# A minibinder at a surface tyrosine of galactose-6-phosphate isomerase

A tyrosine near the start of a helix, with a threonine-bearing loop on one side and several basic side chains on the other, marked the chosen site on bacterial galactose-6-phosphate isomerase. An 89-residue minibinder was varied against this surface. Every structure and binding outcome described here came from prediction, and none was measured.

Target sequence: MKAILGADPLGITLKDTLLREGVEVYDLTEDREVDYYSVGFEVGKAISEGQYDYGFLFCGTGMGVNLVANKFNGVYCALCESIETATLSRKINNANILAMGGIVVTPYMAKKMARAFISTEFSYGFSEADPEFLQSAYKAVQNLEPDILTFNQERKNKSI

Starting binder: SNYVPEEEDLELLKEAKEILKENAGGDNTDTIREVIAASQHILQEAQKAEAAPNGKSSVDTDKVAALLEKFRQTKDEKVLIEIIEVIMQ

Folding the sequences together gives this model.
């Protein structure tokens, strides 16, 4: 499995924390400063194209990178602030990007959140729903992507 | 089941305690954030264990919670050292 990560300037400390943990990952923003919208775009695109199986995004709050990445089909980015939400984002939603904010979570928490994200399997071990339900809900989310694309294109054409 | 803090967390807190002692009166912002985050995580896990049927923990959760509140009120870094000592026994 291949992973990618990137950070804007306010996310660099969390990015460096994950790199020190020895996660095998491509560092998109190594030795360069990039705005959150560019980082979110590049990582989102790479995941959407299937170049990487999962990723991590960091900015000040995590919200900006999360917004941008989720514009791409096949990207299911989860903005998390806790170990529990990082775990559940995998277990419930099959999230493929974990977003965190450098002004929101500490390096200590980011480390534990990333471990939980990497080690949690989709659909199994959730007491509130069976694996079959979670798997069908995930497929339903995926099936909405072409409908949303069509909707957006039709709105653009109407505005012109 | 009996909750015990992870070895990695205990090592982090031990290092933080030495930094707080050695850099007393200096800028400990990052170390303070790490001690608070680790202590809160340990408290939450210990409380979850204590709430489970037949669950318990090695952590004095009432004392850790009280000391975290005392730090929030006073900002006295010596309280953080006390939190670490309570967690480490």
């Amino acid at each position: 499995m291949k992973a990618i990560l990137g950070a804007d300037p306010l996310g660099i400390t969390l990015k460096d924390t994950l790199l020190r943990e020895g996660v095998e990952v491509y560092d998109l923003t190594e030795d360069r400063e990039v705005d959150y919208y560019s980082v979110g775009f590049e990582v989102g695109k790479a995941i959407s194209e299937g170049q990487y199986d999962y990723g991590f995004l960091f900015c000040g709050t995590g919200m900006g990178v999360n917004l941008v990445a989720n514009k791409f089909n096949g990207v299911y980015c989860a903005l998390c602030e806790s170990i529990e939400t990082a775990t559940l984002s995998r277990k419930i939603n099959n999230a493929n990007i974990l977003a965190m904010g450098g002004i929101v979570v500490t390096p200590y928490m980011a480390k534990k959140m990333a471990r939980a994200f990497i080690s949690t399997e989709f659909s199994y071990g959730f007491s509130e729903a069976d694996p079959e339900f979670l798997q069908s809900a995930y497929k339903a989310v995926q099936n909405l992507e072409p409908d949303i694309l069509t909707f957006n294109q039709e709105r653009k054409n109407k505005s012109i | 089941s009996n909750y015990v803090p992870e070895e990695e967390d205990l090592e982090l807190l031990k290092e933080a305690k030495e930094i707080l002692k050695e850099n007393a009166g200096g800028d400990n912002t990052d170390t303070i954030r790490e001690v608070i985050a680790a202590s809160q995580h340990i408290l939450q896990e210990a409380q979850k264990a204590e709430a489970a049927p037949n669950g318990k923990s090695s952590v004095d959760t009432d004392k850790v919670a009280a000391l975290l509140e005392k730090f929030r009120q006073t900002k006295d870094e010596k309280v953080l050292i006390e939190i670490i000592e309570v967690i480490m026994q």

In the starting model, the target's tyrosine, Y108, lay against D9 and L12 of the binder's first helix and E34, A37, A38 and H41 of its second. Binder E6 and D9 formed salt bridges with target K112, and binder E8 with target K111 and R115. Binder R33 and A37 rested on the target's loop at T106.

All replacements were in the binder, and each mutant was built from and compared with the best design so far.

## The second helix beside T106 and Y108

The first mutant, A38I with H41D, was predicted to associate far less readily than the starting design. Both original residues had touched target Y108, and H41 had also reached target K112. The mutant could not be placed reliably on the target, so neither replacement could be singled out, and the pair was discarded.

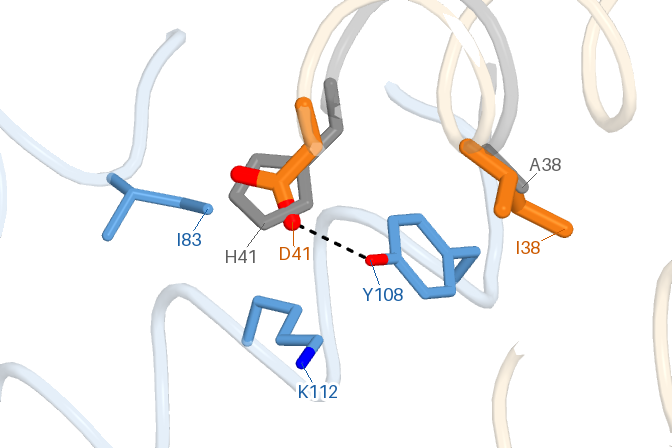
H41D and A38I beside target I83, Y108 and K112, with old side chains in gray, new ones in orange and target residues in blue. In every panel, a dashed line is a polar contact in that particular model; the discussion ignores those that don't recur across predictions.

The A16L and A37S replacements together seemed to help predicted binding, and both were kept. A37 had lain against target T106 and Y108, whereas serine touched T106 and hydrogen-bonded to it. A small hydroxyl suits a threonine neighbor, making this a plausible source of the gain. Position 16, in the first helix, had no lasting target contact before or after, but an effect of leucine on the fold could not be excluded.

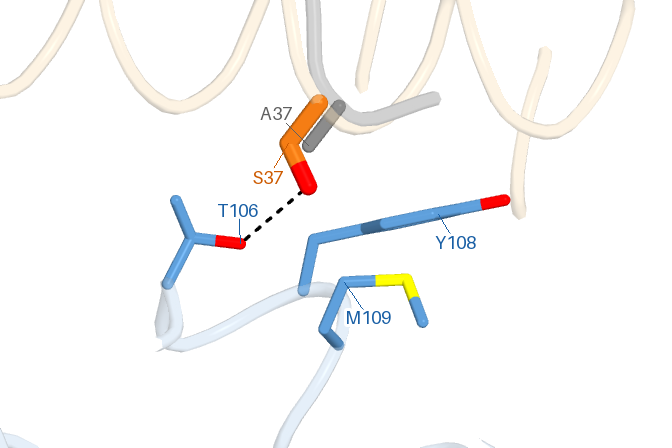
A37S near target T106, Y108 and M109.

## The loop facing K112

Where E6K was made, predicted affinity fell steeply. The glutamate, in the loop before the first helix, had paired with target K112, and the mutant had no dependable binding mode. Lysine probably turned an attraction into a repulsion.

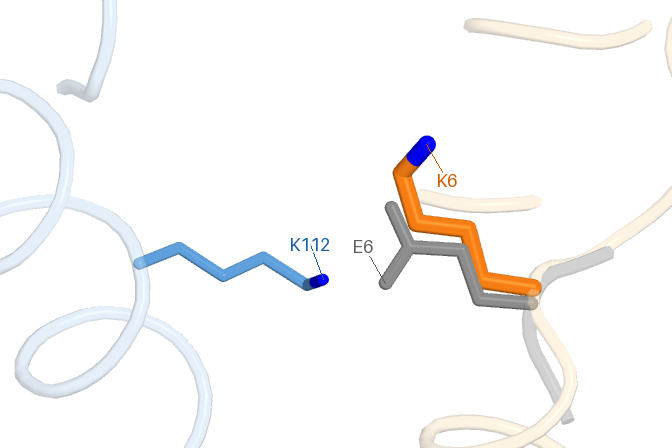
E6K beside target K112.

For E6Q with R33I, the computed result was a large loss of binding. Glutamine removed the charge facing target K112, while isoleucine replaced the long second-helix arginine lying on target T106. No convincing complex emerged, and either replacement could have been responsible.

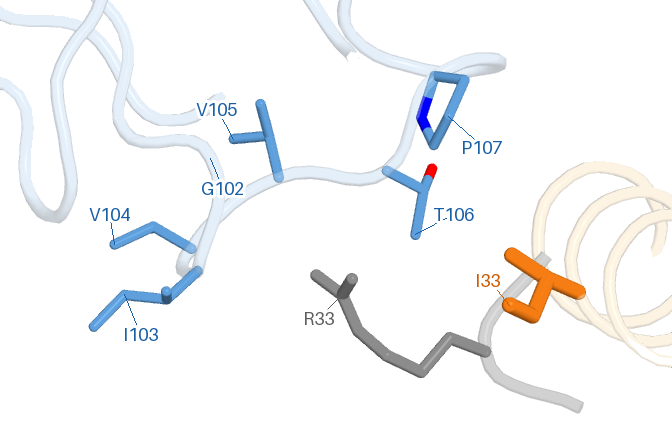
R33I beside the target segment from G102 to P107.

## The two helices around Y108

A38F amounted to a heavy loss for predicted binding. Alanine had sat directly against target Y108, and with phenylalanine the binder's placement became uncertain. The broad, rigid ring probably did not fit between the second helix and the tyrosine.

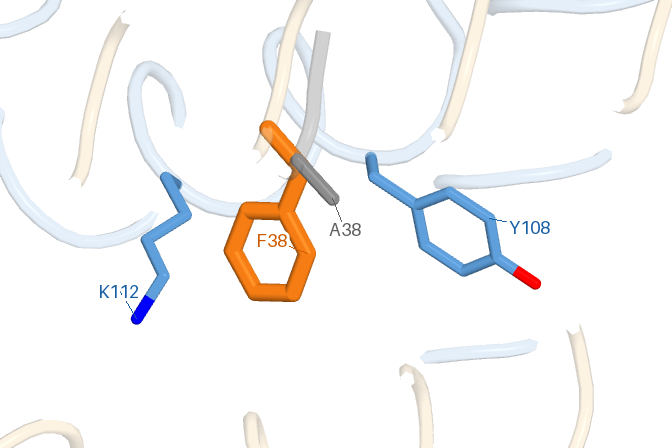
A38F near target Y108 and K112.

The mutant carrying E8Y and A38I was expected to associate far less readily than the best design so far. Tyrosine removed a negative charge near target E21, but that same charge had bridged to target K111 and R115. Isoleucine meanwhile enlarged the side chain facing target Y108. Without a reliable complex, their effects could not be separated.

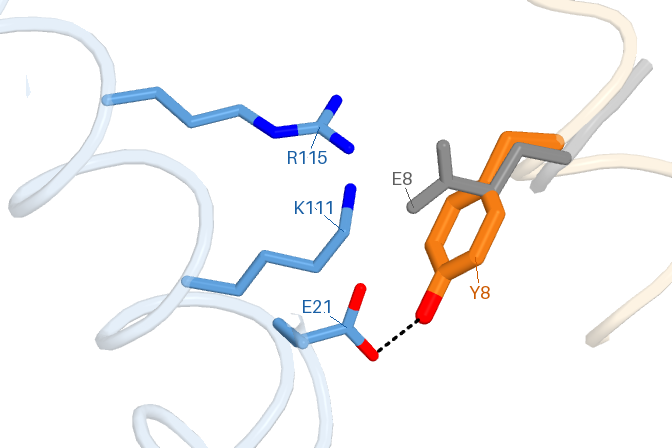
E8Y among target E21, K111 and R115.

D9E with S37N appeared to hurt modelled binding badly. D9 had hydrogen-bonded to target Y108 and paired with K112, while S37 had hydrogen-bonded to target T106. Both replacements kept a polar group but lengthened its reach, which may have spoiled the geometry. The binder found no clear position.

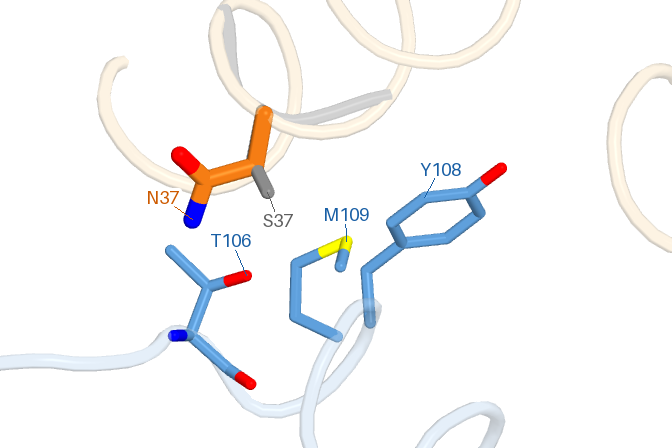
S37N near target T106, Y108 and M109, with the mutant laid onto the earlier design's pose.

With E6Y and E34I in place, predicted affinity dropped sharply, and no trustworthy complex remained. Tyrosine could not supply the salt bridge from E6 to target K112. E34 had touched target P107 and hydrogen-bonded to the backbone of Y108. Carboxylates suit the exposed backbone amides at the start of a helix, and an isoleucine side chain offers them no partner.

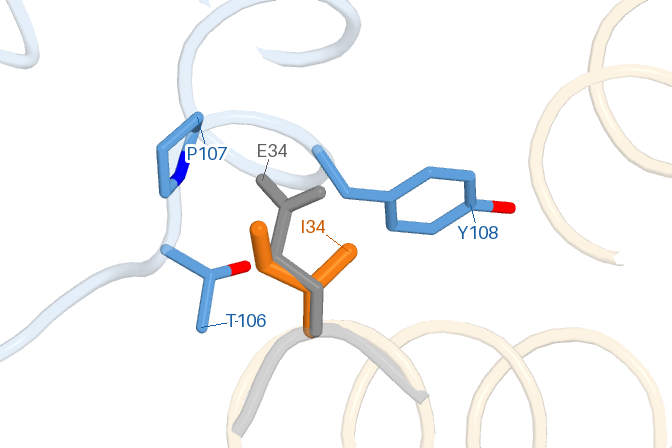
E34I near target T106, P107 and Y108, with the mutant laid onto the earlier design's pose.

For L12F, the computed result was a gain in binding over the best design so far, and F12 joined L16 and S37. Both leucine and phenylalanine reached from the first helix to lie against target Y108. Since the partner was unchanged, the benefit probably came from a better fit, as an aromatic ring can offer a tyrosine a broader surface.

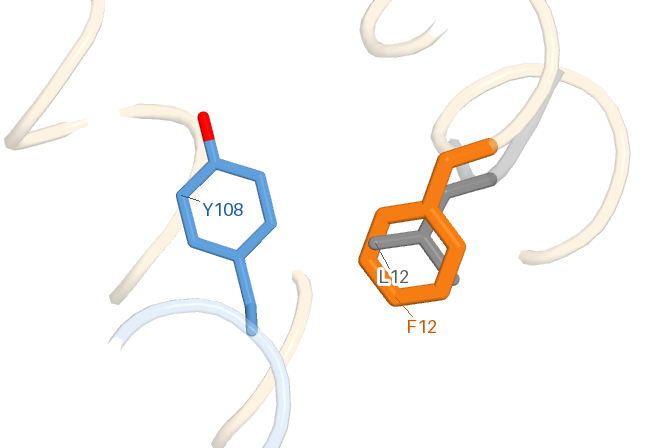
L12F beside target Y108.

E6H with S37D was a major setback for predicted binding. Histidine lost the salt bridge to target K112 and found no stable contact in its place. Aspartate kept the hydrogen bond to target T106 but now leaned on M109. The missing bridge, a charge beside a nonpolar methionine, or both could have accounted for the loss.

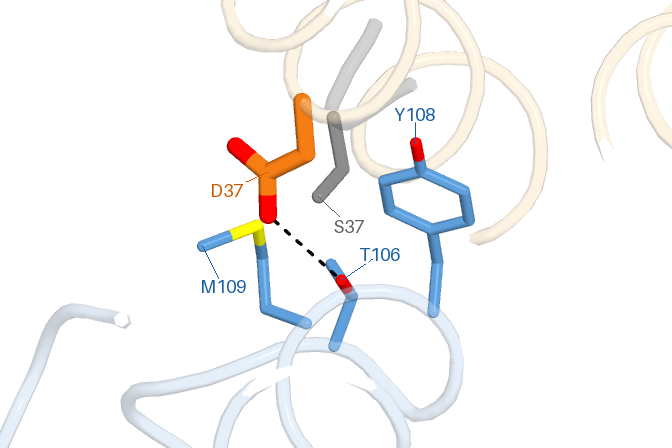
S37D near target T106, Y108 and M109.

The E34V and A38W mutant was predicted to associate far less readily, and its position on the target was unresolved. Valine could not reproduce the hydrogen bond from E34 to the backbone of target Y108. Tryptophan put an even larger ring where phenylalanine had fared poorly, so both replacements were suspect.

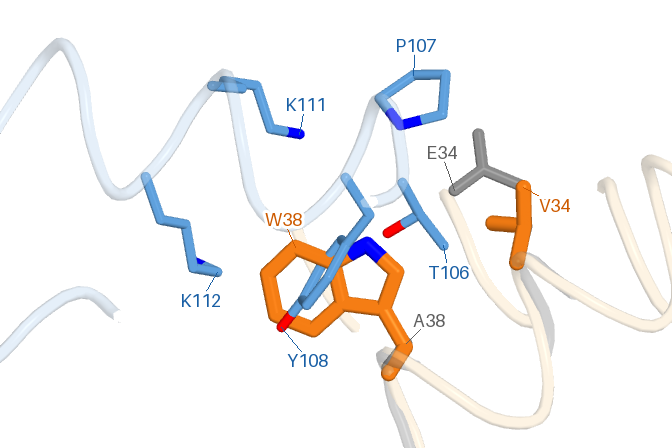
E34V and A38W near target T106, P107, Y108, K111 and K112, with the mutant laid onto the earlier design's pose.

D9E alone seemed to do considerable harm to predicted binding. Like aspartate, glutamate touched target Y108, hydrogen-bonded to it and paired with K112. However, binder E6 lost its own bridge to that lysine. One extra methylene apparently disturbed an arrangement in which two acids shared one partner, showing how a conservative replacement can keep its contacts at a neighbor's expense.

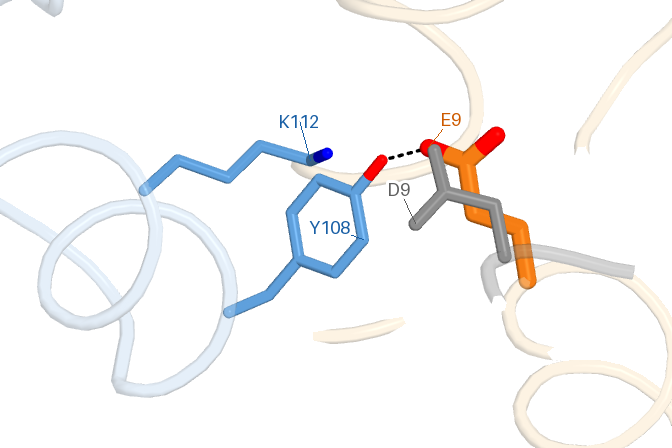
D9E beside target Y108 and K112.

Where F12L and E45W were combined, modelled affinity plunged and no credible complex was found. F12L undid the earlier gain against target Y108, but leucine had previously been compatible with a defined interface. That cast suspicion on the tryptophan as well, although E45, in the second helix, had made no persistent target contact that would explain it.

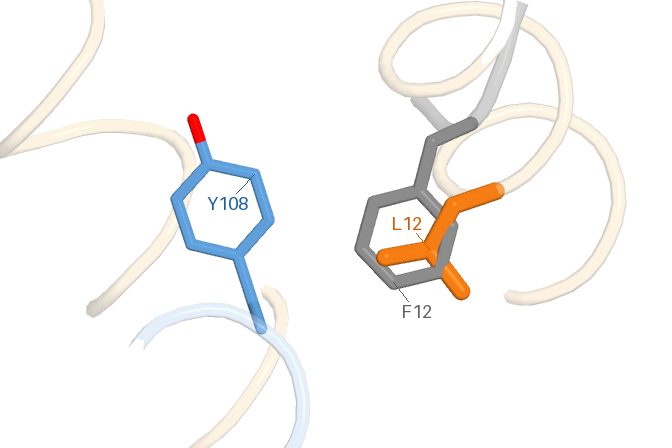
F12L beside target Y108.

For A38I with N54D, the calculation gave a gain in binding, and both were carried forward. Isoleucine lay against target Y108 as alanine had, while loop position 54 remained without a steady partner. The surrounding interface shifted: binder E8 and D9 gained backbone hydrogen bonds to Y108, and E8 added a bridge to target K112 and no longer sat near target E21. In exchange, binder E34 left target P107, and S37 lost its hydrogen bond to T106.

The branched side chain may have reseated the tyrosine, although a contribution from N54D could not be ruled out. A38I had already appeared in two poor mutants, so those losses may have reflected the accompanying H41D and E8Y, or the absence of F12.

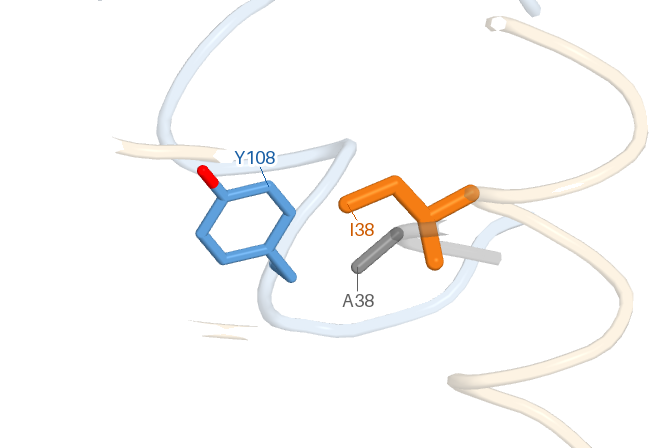
A38I beside target Y108.

F12Y with H41Y represented a large loss for predicted binding. Y12 still touched target Y108. H41, which by then rested on target M109, gave way to a tyrosine contacting target I83, Y108 and K112. The newly gained bonds of E8 and D9 disappeared, and the older contacts of E34 and S37 returned. The pair seemed to push the binder back toward its earlier seating, despite the wider reach of position 41.

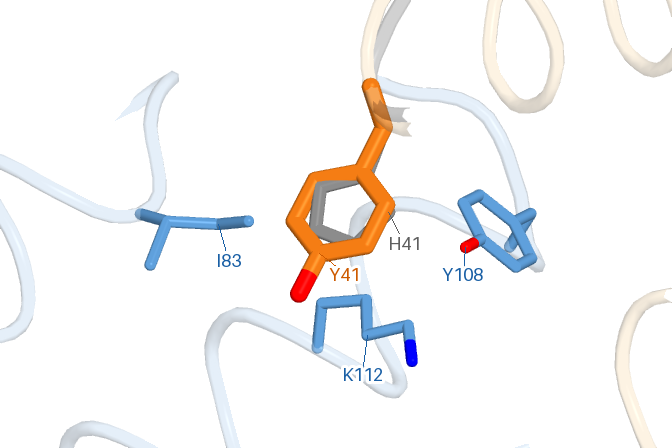
H41Y near target I83, Y108 and K112, with the old binder laid onto the new pose.

The E8Y and D9L mutant was computed to associate far less readily than the best design so far, with no well-defined complex. Between them, these first-helix acids had bridged to target K111, K112 and R115 and hydrogen-bonded to Y108. Two uncharged replacements probably left much of that basic patch unmatched.

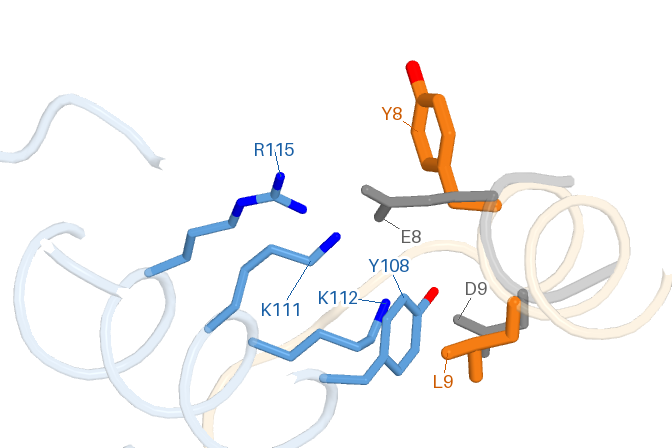
E8Y and D9L near target Y108, K111, K112 and R115, with the mutant laid onto the earlier design's pose.

## The loops of target and binder

F12I with R33L appeared to damage predicted binding severely, leaving no reliable placement. Isoleucine removed the aromatic partner of target Y108. R33, besides lying on target T106, had by this stage formed hydrogen bonds to the target backbone at G102 and V105. Arginine can donate such bonds to loop carbonyls and a leucine side chain cannot, so both replacements plausibly contributed.

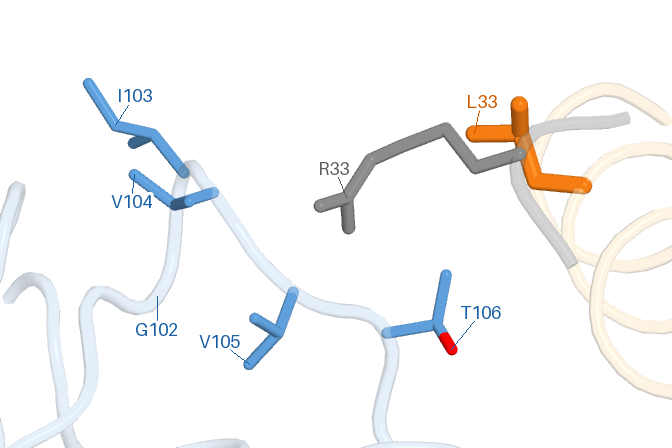
R33L beside the target loop from G102 to T106.

Where G26E and K56A were made, predicted affinity was roughly preserved, and the pair was not adopted. Both positions lay in binder loops and had no sustained target contact before or after, consistent with the lack of effect.

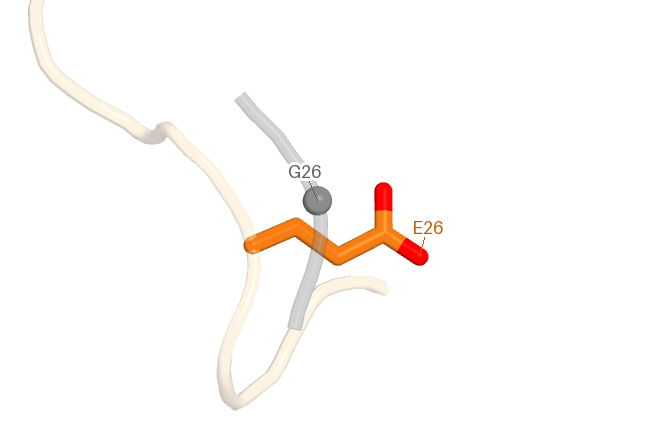
G26E, with no target residue close enough to be drawn.

## The whole interface

The best design overall carried L12F, A16L, A37S, A38I and N54D. It was predicted to bind far better than the starting design, through a confidently modelled interface.

Final binder: SNYVPEEEDLEFLKELKEILKENAGGDNTDTIREVISISQHILQEAQKAEAAPDGKSSVDTDKVAALLEKFRQTKDEKVLIEIIEVIMQ

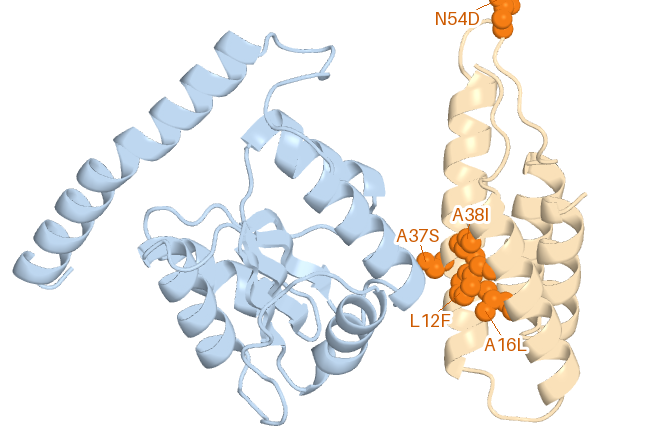
The final complex, with the target in pale blue, the binder in pale orange and side chains that differ from the start as orange spheres.

The predictions favored a binder that enclosed target Y108 and met the neighboring K111, K112 and R115 with acids. Phenylalanine at binder position 12 and isoleucine at 38 supplied the nonpolar contact, though isoleucine was never tested alone. Glutamates at 6 and 8 and the shorter aspartate at 9 supplied the charge.

Along the second helix, the favored design used R33 and E34 to hydrogen-bond to the target backbone, with E34 also bonding to T106 and a small serine at 37 resting against that threonine. Binder H41 lay on target M109, and binder K48 paired with target E84.

The clearest things to avoid, each tested alone, were a positive charge at 6, a longer acid at 9 and an aromatic ring at 38. Less directly, the double mutants argued against removing the acids at 6, 8 and 9, placing nonpolar side chains at 33 or 34, enlarging S37 or replacing H41.